Q: The target is a DUF167 domain-containing protein from Thermoflavifilum, or possibly one domain of it: MQTTLTIHVHAPARQARYRWLDTSTLKMHVCAPREKGKANEQLIADLASHLHLNKQDIQMVSGHTSTLKRVILPLSLEEIHQRMP

The starting nanobody, numbered sequentially along the chain, is: QVQLQESGGGLVQAGGSLRLSCAASERLFSFSLVGWFRQGPGKEREFAAAIEISGGSTYYADSVKGRFTISRDNDKNTVYLQMNSLKPDDTAVYYCAAPIGFDEEWLSDDDYYDYWGQGTQVTVSS

A: Every structure and every verdict on binding here comes from computation, not measurement.

Q: What does Ile100Ser do in the nanobody's CDR3 loop?

A: Predicted affinity decreases sharply. Ile100 rests against the target's His8 and Lys27, and its backbone hydrogen-bonds to Lys27. With serine, the nanobody cannot be placed reliably. A small polar side chain probably cannot supply the nonpolar packing that supports this backbone bond.

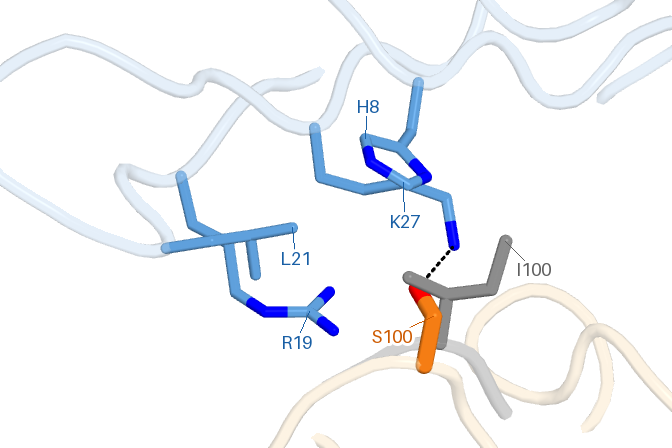
Ile100Ser near target His8, Leu21 and Lys27, with the old side chain gray, the new one orange and target residues blue. These views use one predicted model apiece and draw its polar contacts as dashes; the text follows the consensus of the predictions, so the two can differ.

Q: And Asp109Lys, also in CDR3?

A: It is predicted to diminish binding greatly. Asp109 forms salt bridges with the target's Arg14 and Arg17. Lysine reverses the charge, presumably turning attraction into repulsion, and no dependable complex emerges.

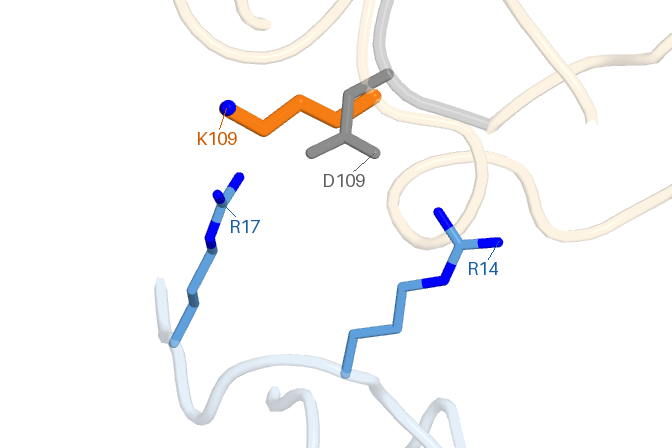
Asp109Lys beside target Arg14 and Arg17.

Q: What about Asp109Tyr + Asp110Met + Asp111Leu?

A: The modelled interface deteriorates severely. These CDR3 aspartates all pair with the target's Arg14, Arg17 or both, and Asp111 also hydrogen-bonds to target His10 and the Arg14 backbone. The variant has no trustworthy placement, plausibly because the acidic patch is gone, though the blame cannot be divided among the substitutions.

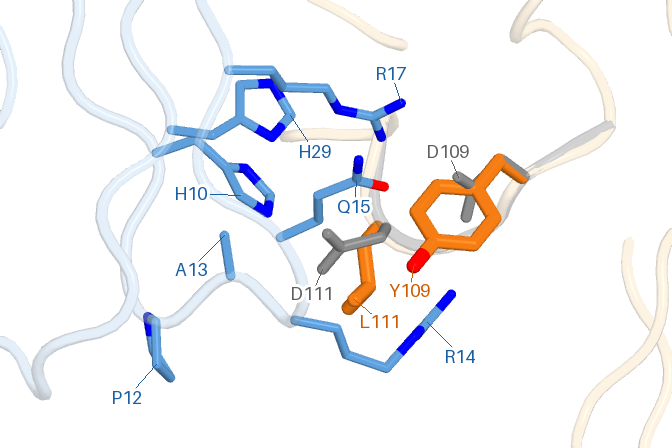
Asp111Leu and Asp109Tyr laid onto the earlier pose, near target His10, Arg14 and Arg17.

Q: How does Asp114Tyr fare, further along CDR3?

A: There is a large decrease in predicted affinity. Asp114 hydrogen-bonds to the target's His10 and forms a salt bridge with its Lys27. Tyrosine is bulkier and uncharged, which may be why the binding geometry becomes uncertain.

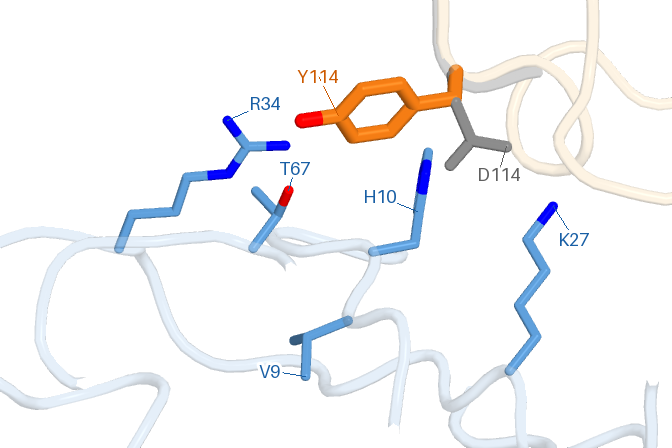
Asp114Tyr laid onto the earlier pose, near target His10 and Lys27.

Q: What comes of Phe31Asn + Tyr112Trp + Tyr113Trp?

A: The modelled interface improves, and this variant becomes the incumbent, the design that later substitutions build on. In CDR3, Tyr112 offers only a backbone hydrogen bond to the target's Lys27. Trp112 keeps it and adds packing against target Arg19, Lys27 and His29, as suits a broad ring among long basic side chains. Nanobody residue 113 only grazes target His10 either way, and residue 31, in CDR1, makes no lasting contact. Trp112 is the tempting explanation, but this round does not isolate it.

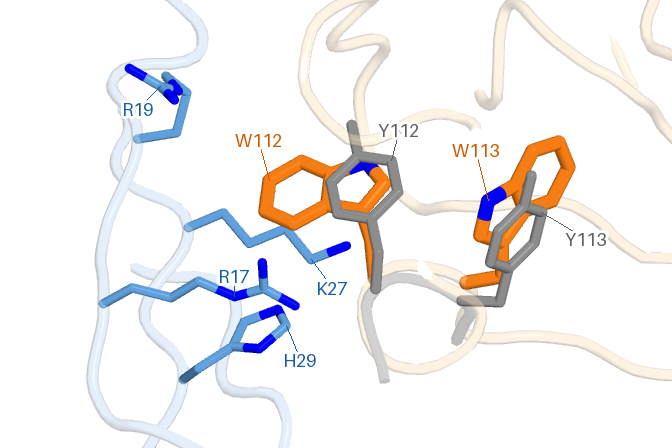
Tyr112Trp and Tyr113Trp, with target Arg17, Arg19, Lys27 and His29.

Q: What happens with Asp111His?

A: Predicted affinity decreases steeply. Asp111 lies against the target's Ala13 and Arg14, hydrogen-bonds to the Arg14 backbone and makes a salt bridge with Arg17, while its own backbone bonds to target His10. Histidine can form hydrogen bonds but lacks the negative charge, a likely reason the complex is no longer well defined.

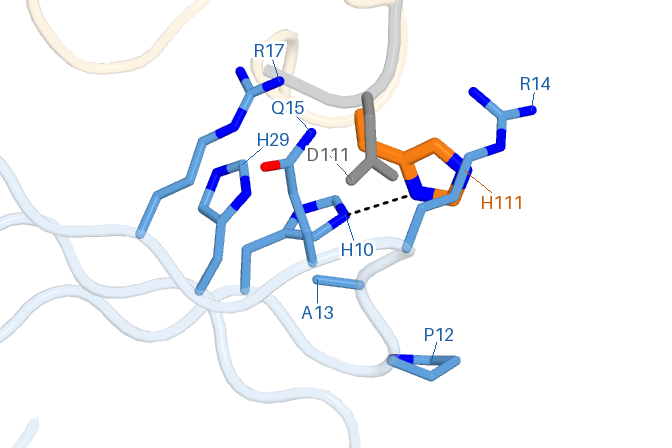
Asp111His near target His10, Ala13, Arg14 and Arg17.

Q: And Asp111Tyr?

A: This too is predicted to diminish binding greatly, leaving no convincing arrangement of the two proteins. A large ring with a hydroxyl apparently cannot replace a compact carboxylate beside the target's Arg14 loop.

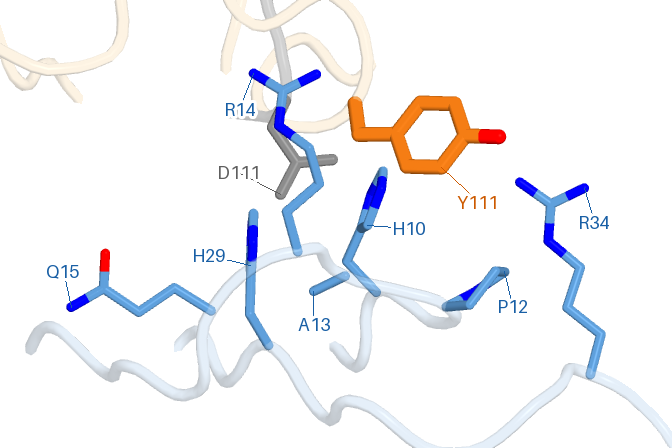
Asp111Tyr near target His10, Ala13 and Arg14.

Q: What about Asp111Gly?

A: The modelled interface deteriorates badly, again with no reliable placement. Glycine has no side chain to clash, so crowding alone cannot explain the results at this position. All three replacements remove the carboxylate, suggesting that its charge and hydrogen bonding are what matter.

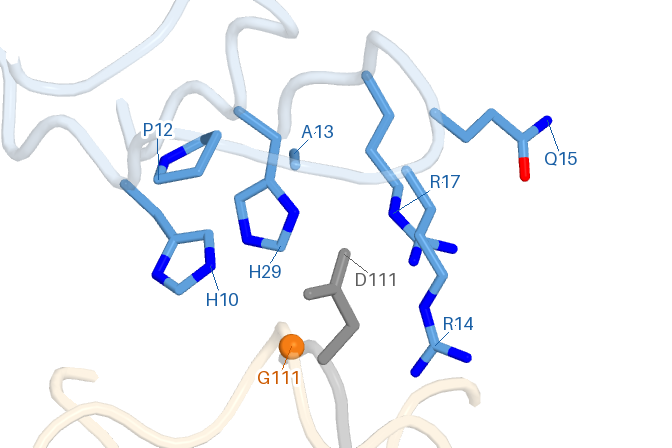
Asp111Gly near target His10, Arg14 and Arg17.

Q: How does Asp103Ala turn out, elsewhere in CDR3?

A: It is predicted to boost binding, and the variant takes over as incumbent. Asp103 packs against the target's Arg19 and forms a salt bridge with it, whereas alanine keeps only the packing. The contacts do not explain the gain. Perhaps this salt bridge does not repay the cost of stripping water from the aspartate.

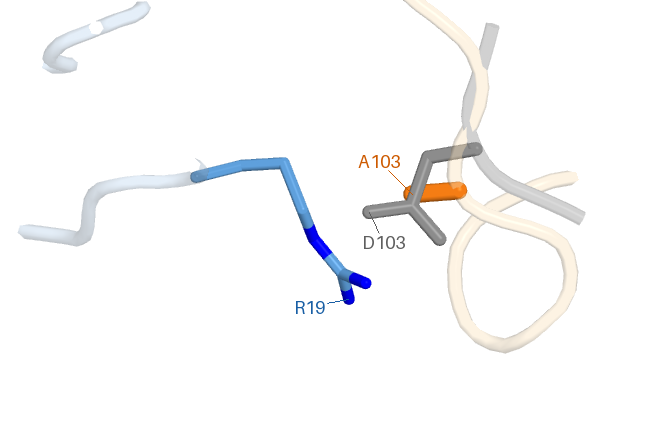
Asp103Ala beside target Arg19.

Q: What is the effect of Trp106Phe + Trp112Gln + Trp113Gln, all in CDR3?

A: Predicted affinity decreases heavily. In the incumbent, Trp106 and Trp112 both lie against the target's Arg17 and Arg19, Trp112 also covers target Lys27 and His29, and Trp113 brushes target His10. The variant finds no credible fit. Lost aromatic surface is a reasonable suspect, but no single substitution can be blamed.

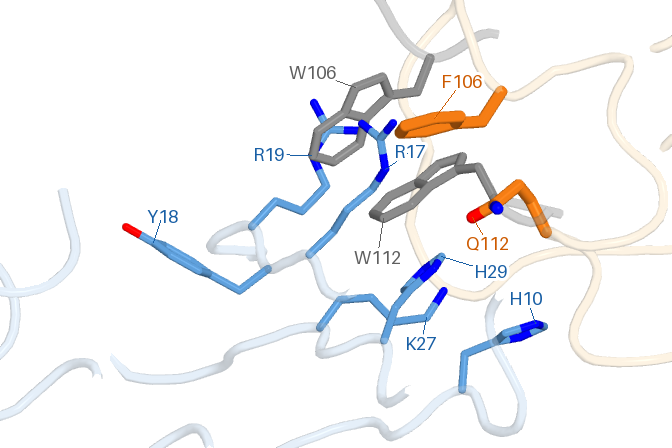
Trp112Gln and Trp106Phe near target Arg17, Arg19, Lys27 and His29.

Q: And Pro99Thr, near the start of CDR3?

A: The modelled interface deteriorates, so proline stays. Pro99 hardly reaches the target's Lys27, while threonine hydrogen-bonds to it. The nanobody's Phe29 also gains packing on target His8, its Ile100 on target Leu21, and its Asp111 picks up a salt bridge to target Arg17 that the incumbent lacks. These gains leave the result unexplained, though proline's rigidity may help shape the loop.

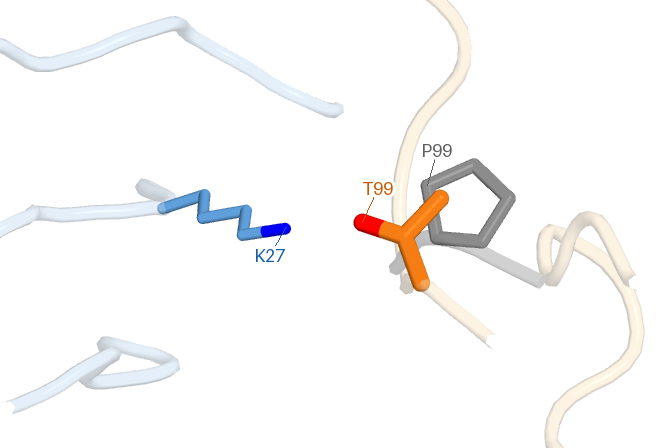
Pro99Thr beside target Lys27.

Q: What does Ile53Val do in CDR2?

A: Predicted affinity is essentially unchanged, and the incumbent stands. Neither side chain touches the target consistently, so trimming one carbon probably matters little.

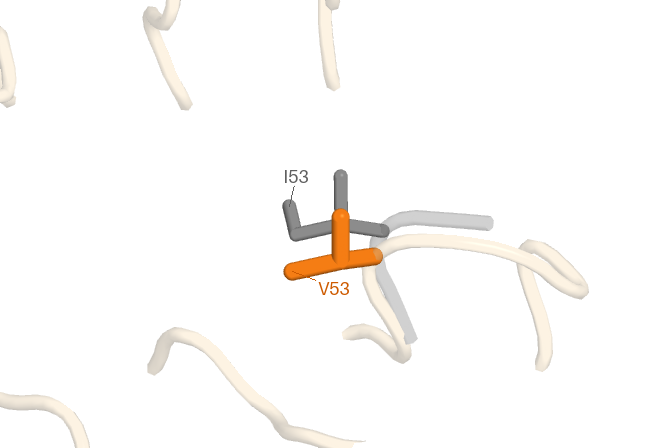
Ile53Val, with no target residue close enough to draw.

Q: How about Asp111Leu + Trp112His + Asp114Leu?

A: Together they are predicted to diminish binding drastically, and the nanobody's position becomes uncertain. In the incumbent, Asp111 pairs with the target's Arg14, Asp114 pairs with its Lys27, and Trp112 packs broadly across its strands. Removing both charges while shrinking the ring fits the earlier losses at these aspartates, but says little about histidine alone.

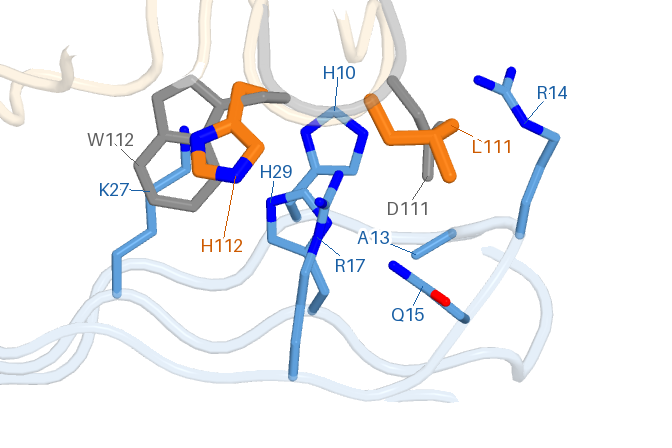
Asp111Leu and Trp112His laid onto the earlier pose, near target Arg14, Arg17, Lys27 and His29.

Q: What happens with Asp110Tyr?

A: Predicted affinity decreases markedly. Asp110's salt bridge to the target's Arg14 gives way to tyrosine packing, and the nanobody's framework Glu44 pairs with that arginine instead. Meanwhile, nanobody residues Ile100, Asp111 and Trp112 lose packing on target Lys27, Ala13 and His29, respectively. Exchanging the charge for a ring seems to unsettle the wider interface.

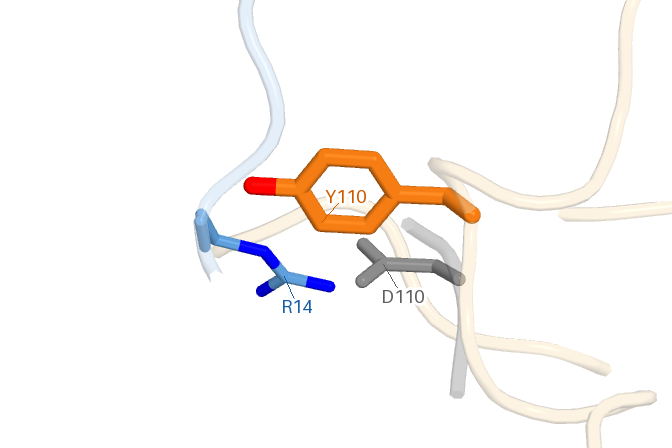
Asp110Tyr beside target Arg14.

Q: And Trp113His?

A: The modelled interface deteriorates sharply, with no dependable complex. Trp113 only skims the target's His10, so direct contacts do not account for this. The larger ring may support CDR3's shape from within the nanobody.

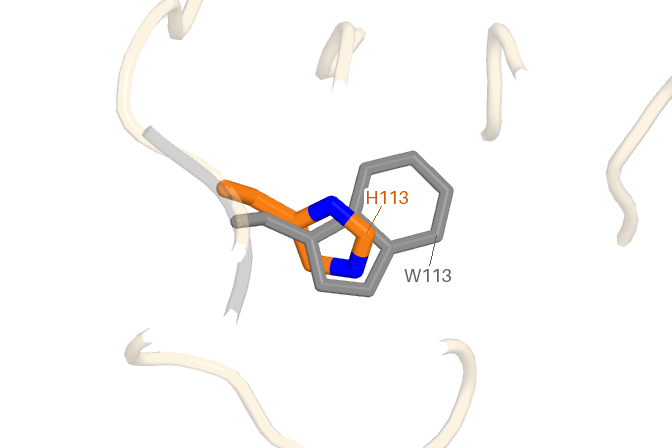
Trp113His laid onto the earlier pose, with no target residue close enough to draw.

Q: What does Ile100Leu do?

A: Predicted affinity increases, making this the new incumbent. Leucine keeps the packing on the target's His8 and the backbone bond to its Lys27, although it no longer packs on that lysine. The nanobody's Asp111 now bonds to target His10 through its side chain rather than its backbone, regains the salt bridge to target Arg17 and leaves target Ala13. The nanobody's Asp114 loses its bond to His10. With such mixed changes the cause is unclear, but leucine, unlike serine, preserves nonpolar bulk, and its different branching may seat the loop better.

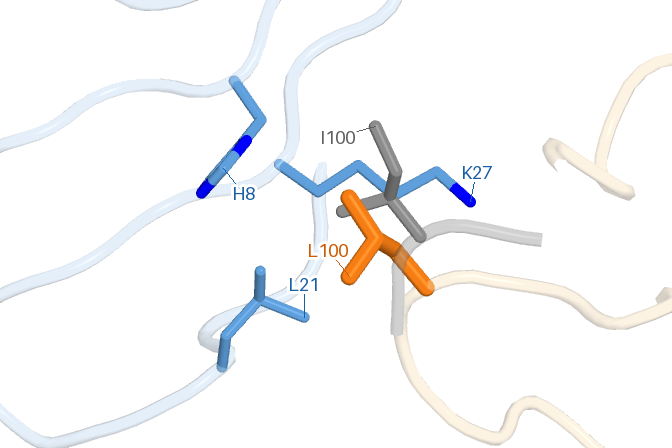
Ile100Leu near target His8, Leu21 and Lys27.

Q: How does Asp109Tyr fare on its own?

A: It is predicted to diminish binding greatly. The salt bridges to the target's Arg14 and Arg17 give way to glancing contact with its Gln15 and Arg17, and the nanobody's Asp111 loses its hydrogen bond to target His10. Together with the lysine result, this suggests that the position needs a negative charge, and that merely avoiding a positive one is not enough.

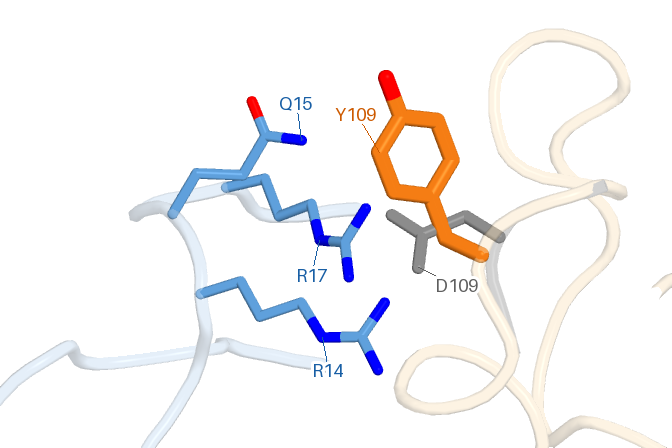
Asp109Tyr near target Arg14, Gln15 and Arg17.

Q: Which design comes out best overall?

A: The one carrying Phe31Asn + Ile100Leu + Asp103Ala + Tyr112Trp + Tyr113Trp. Its predicted affinity is far above that of the starting nanobody, and its interface is modelled with confidence. Its sequence is: QVQLQESGGGLVQAGGSLRLSCAASERLFSNSLVGWFRQGPGKEREFAAAIEISGGSTYYADSVKGRFTISRDNDKNTVYLQMNSLKPDDTAVYYCAAPLGFAEEWLSDDDWWDYWGQGTQVTVSS

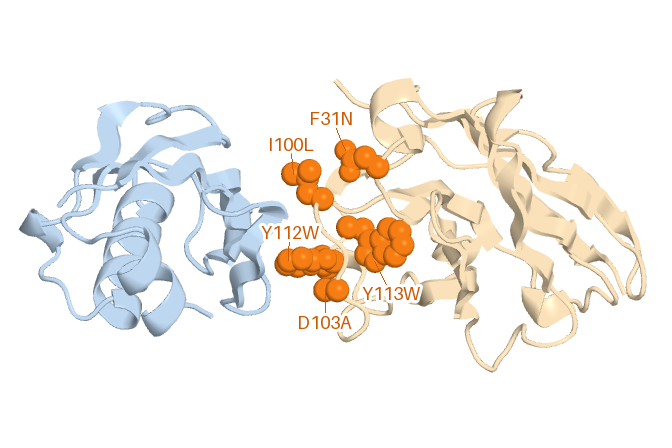
The final complex, with the target pale blue, the nanobody pale orange and side chains that differ from the start as orange spheres.

Q: What does this target want from a binder?

A: The predictions favor a CDR3 that meets a basic surface with well-placed acids and broad rings. The nanobody's Asp109, Asp110 and Asp111 engage the target's Arg14 and Arg17, its Asp114 pairs with target Lys27, and its Glu105, never varied, pairs with target Arg19. Its Trp106 and Trp112 cover the target's Arg17 and Arg19, with Trp112 extending to Lys27 and His29. Nanobody position 100 favors a sizeable nonpolar side chain against target His8, leucine being the best tried, and the backbone at both 100 and 112 bonds to target Lys27.

The predictions argue against neutralizing the nanobody's aspartates at 109, 110, 111 and 114, reversing the charge at 109, or making 100 small and polar. They also favor keeping Pro99 and Trp113, although both scarcely touch the target. Not every salt bridge or added contact helps, however: alanine is preferred to aspartate at 103, and threonine at 99 brings more contacts but lower predicted affinity.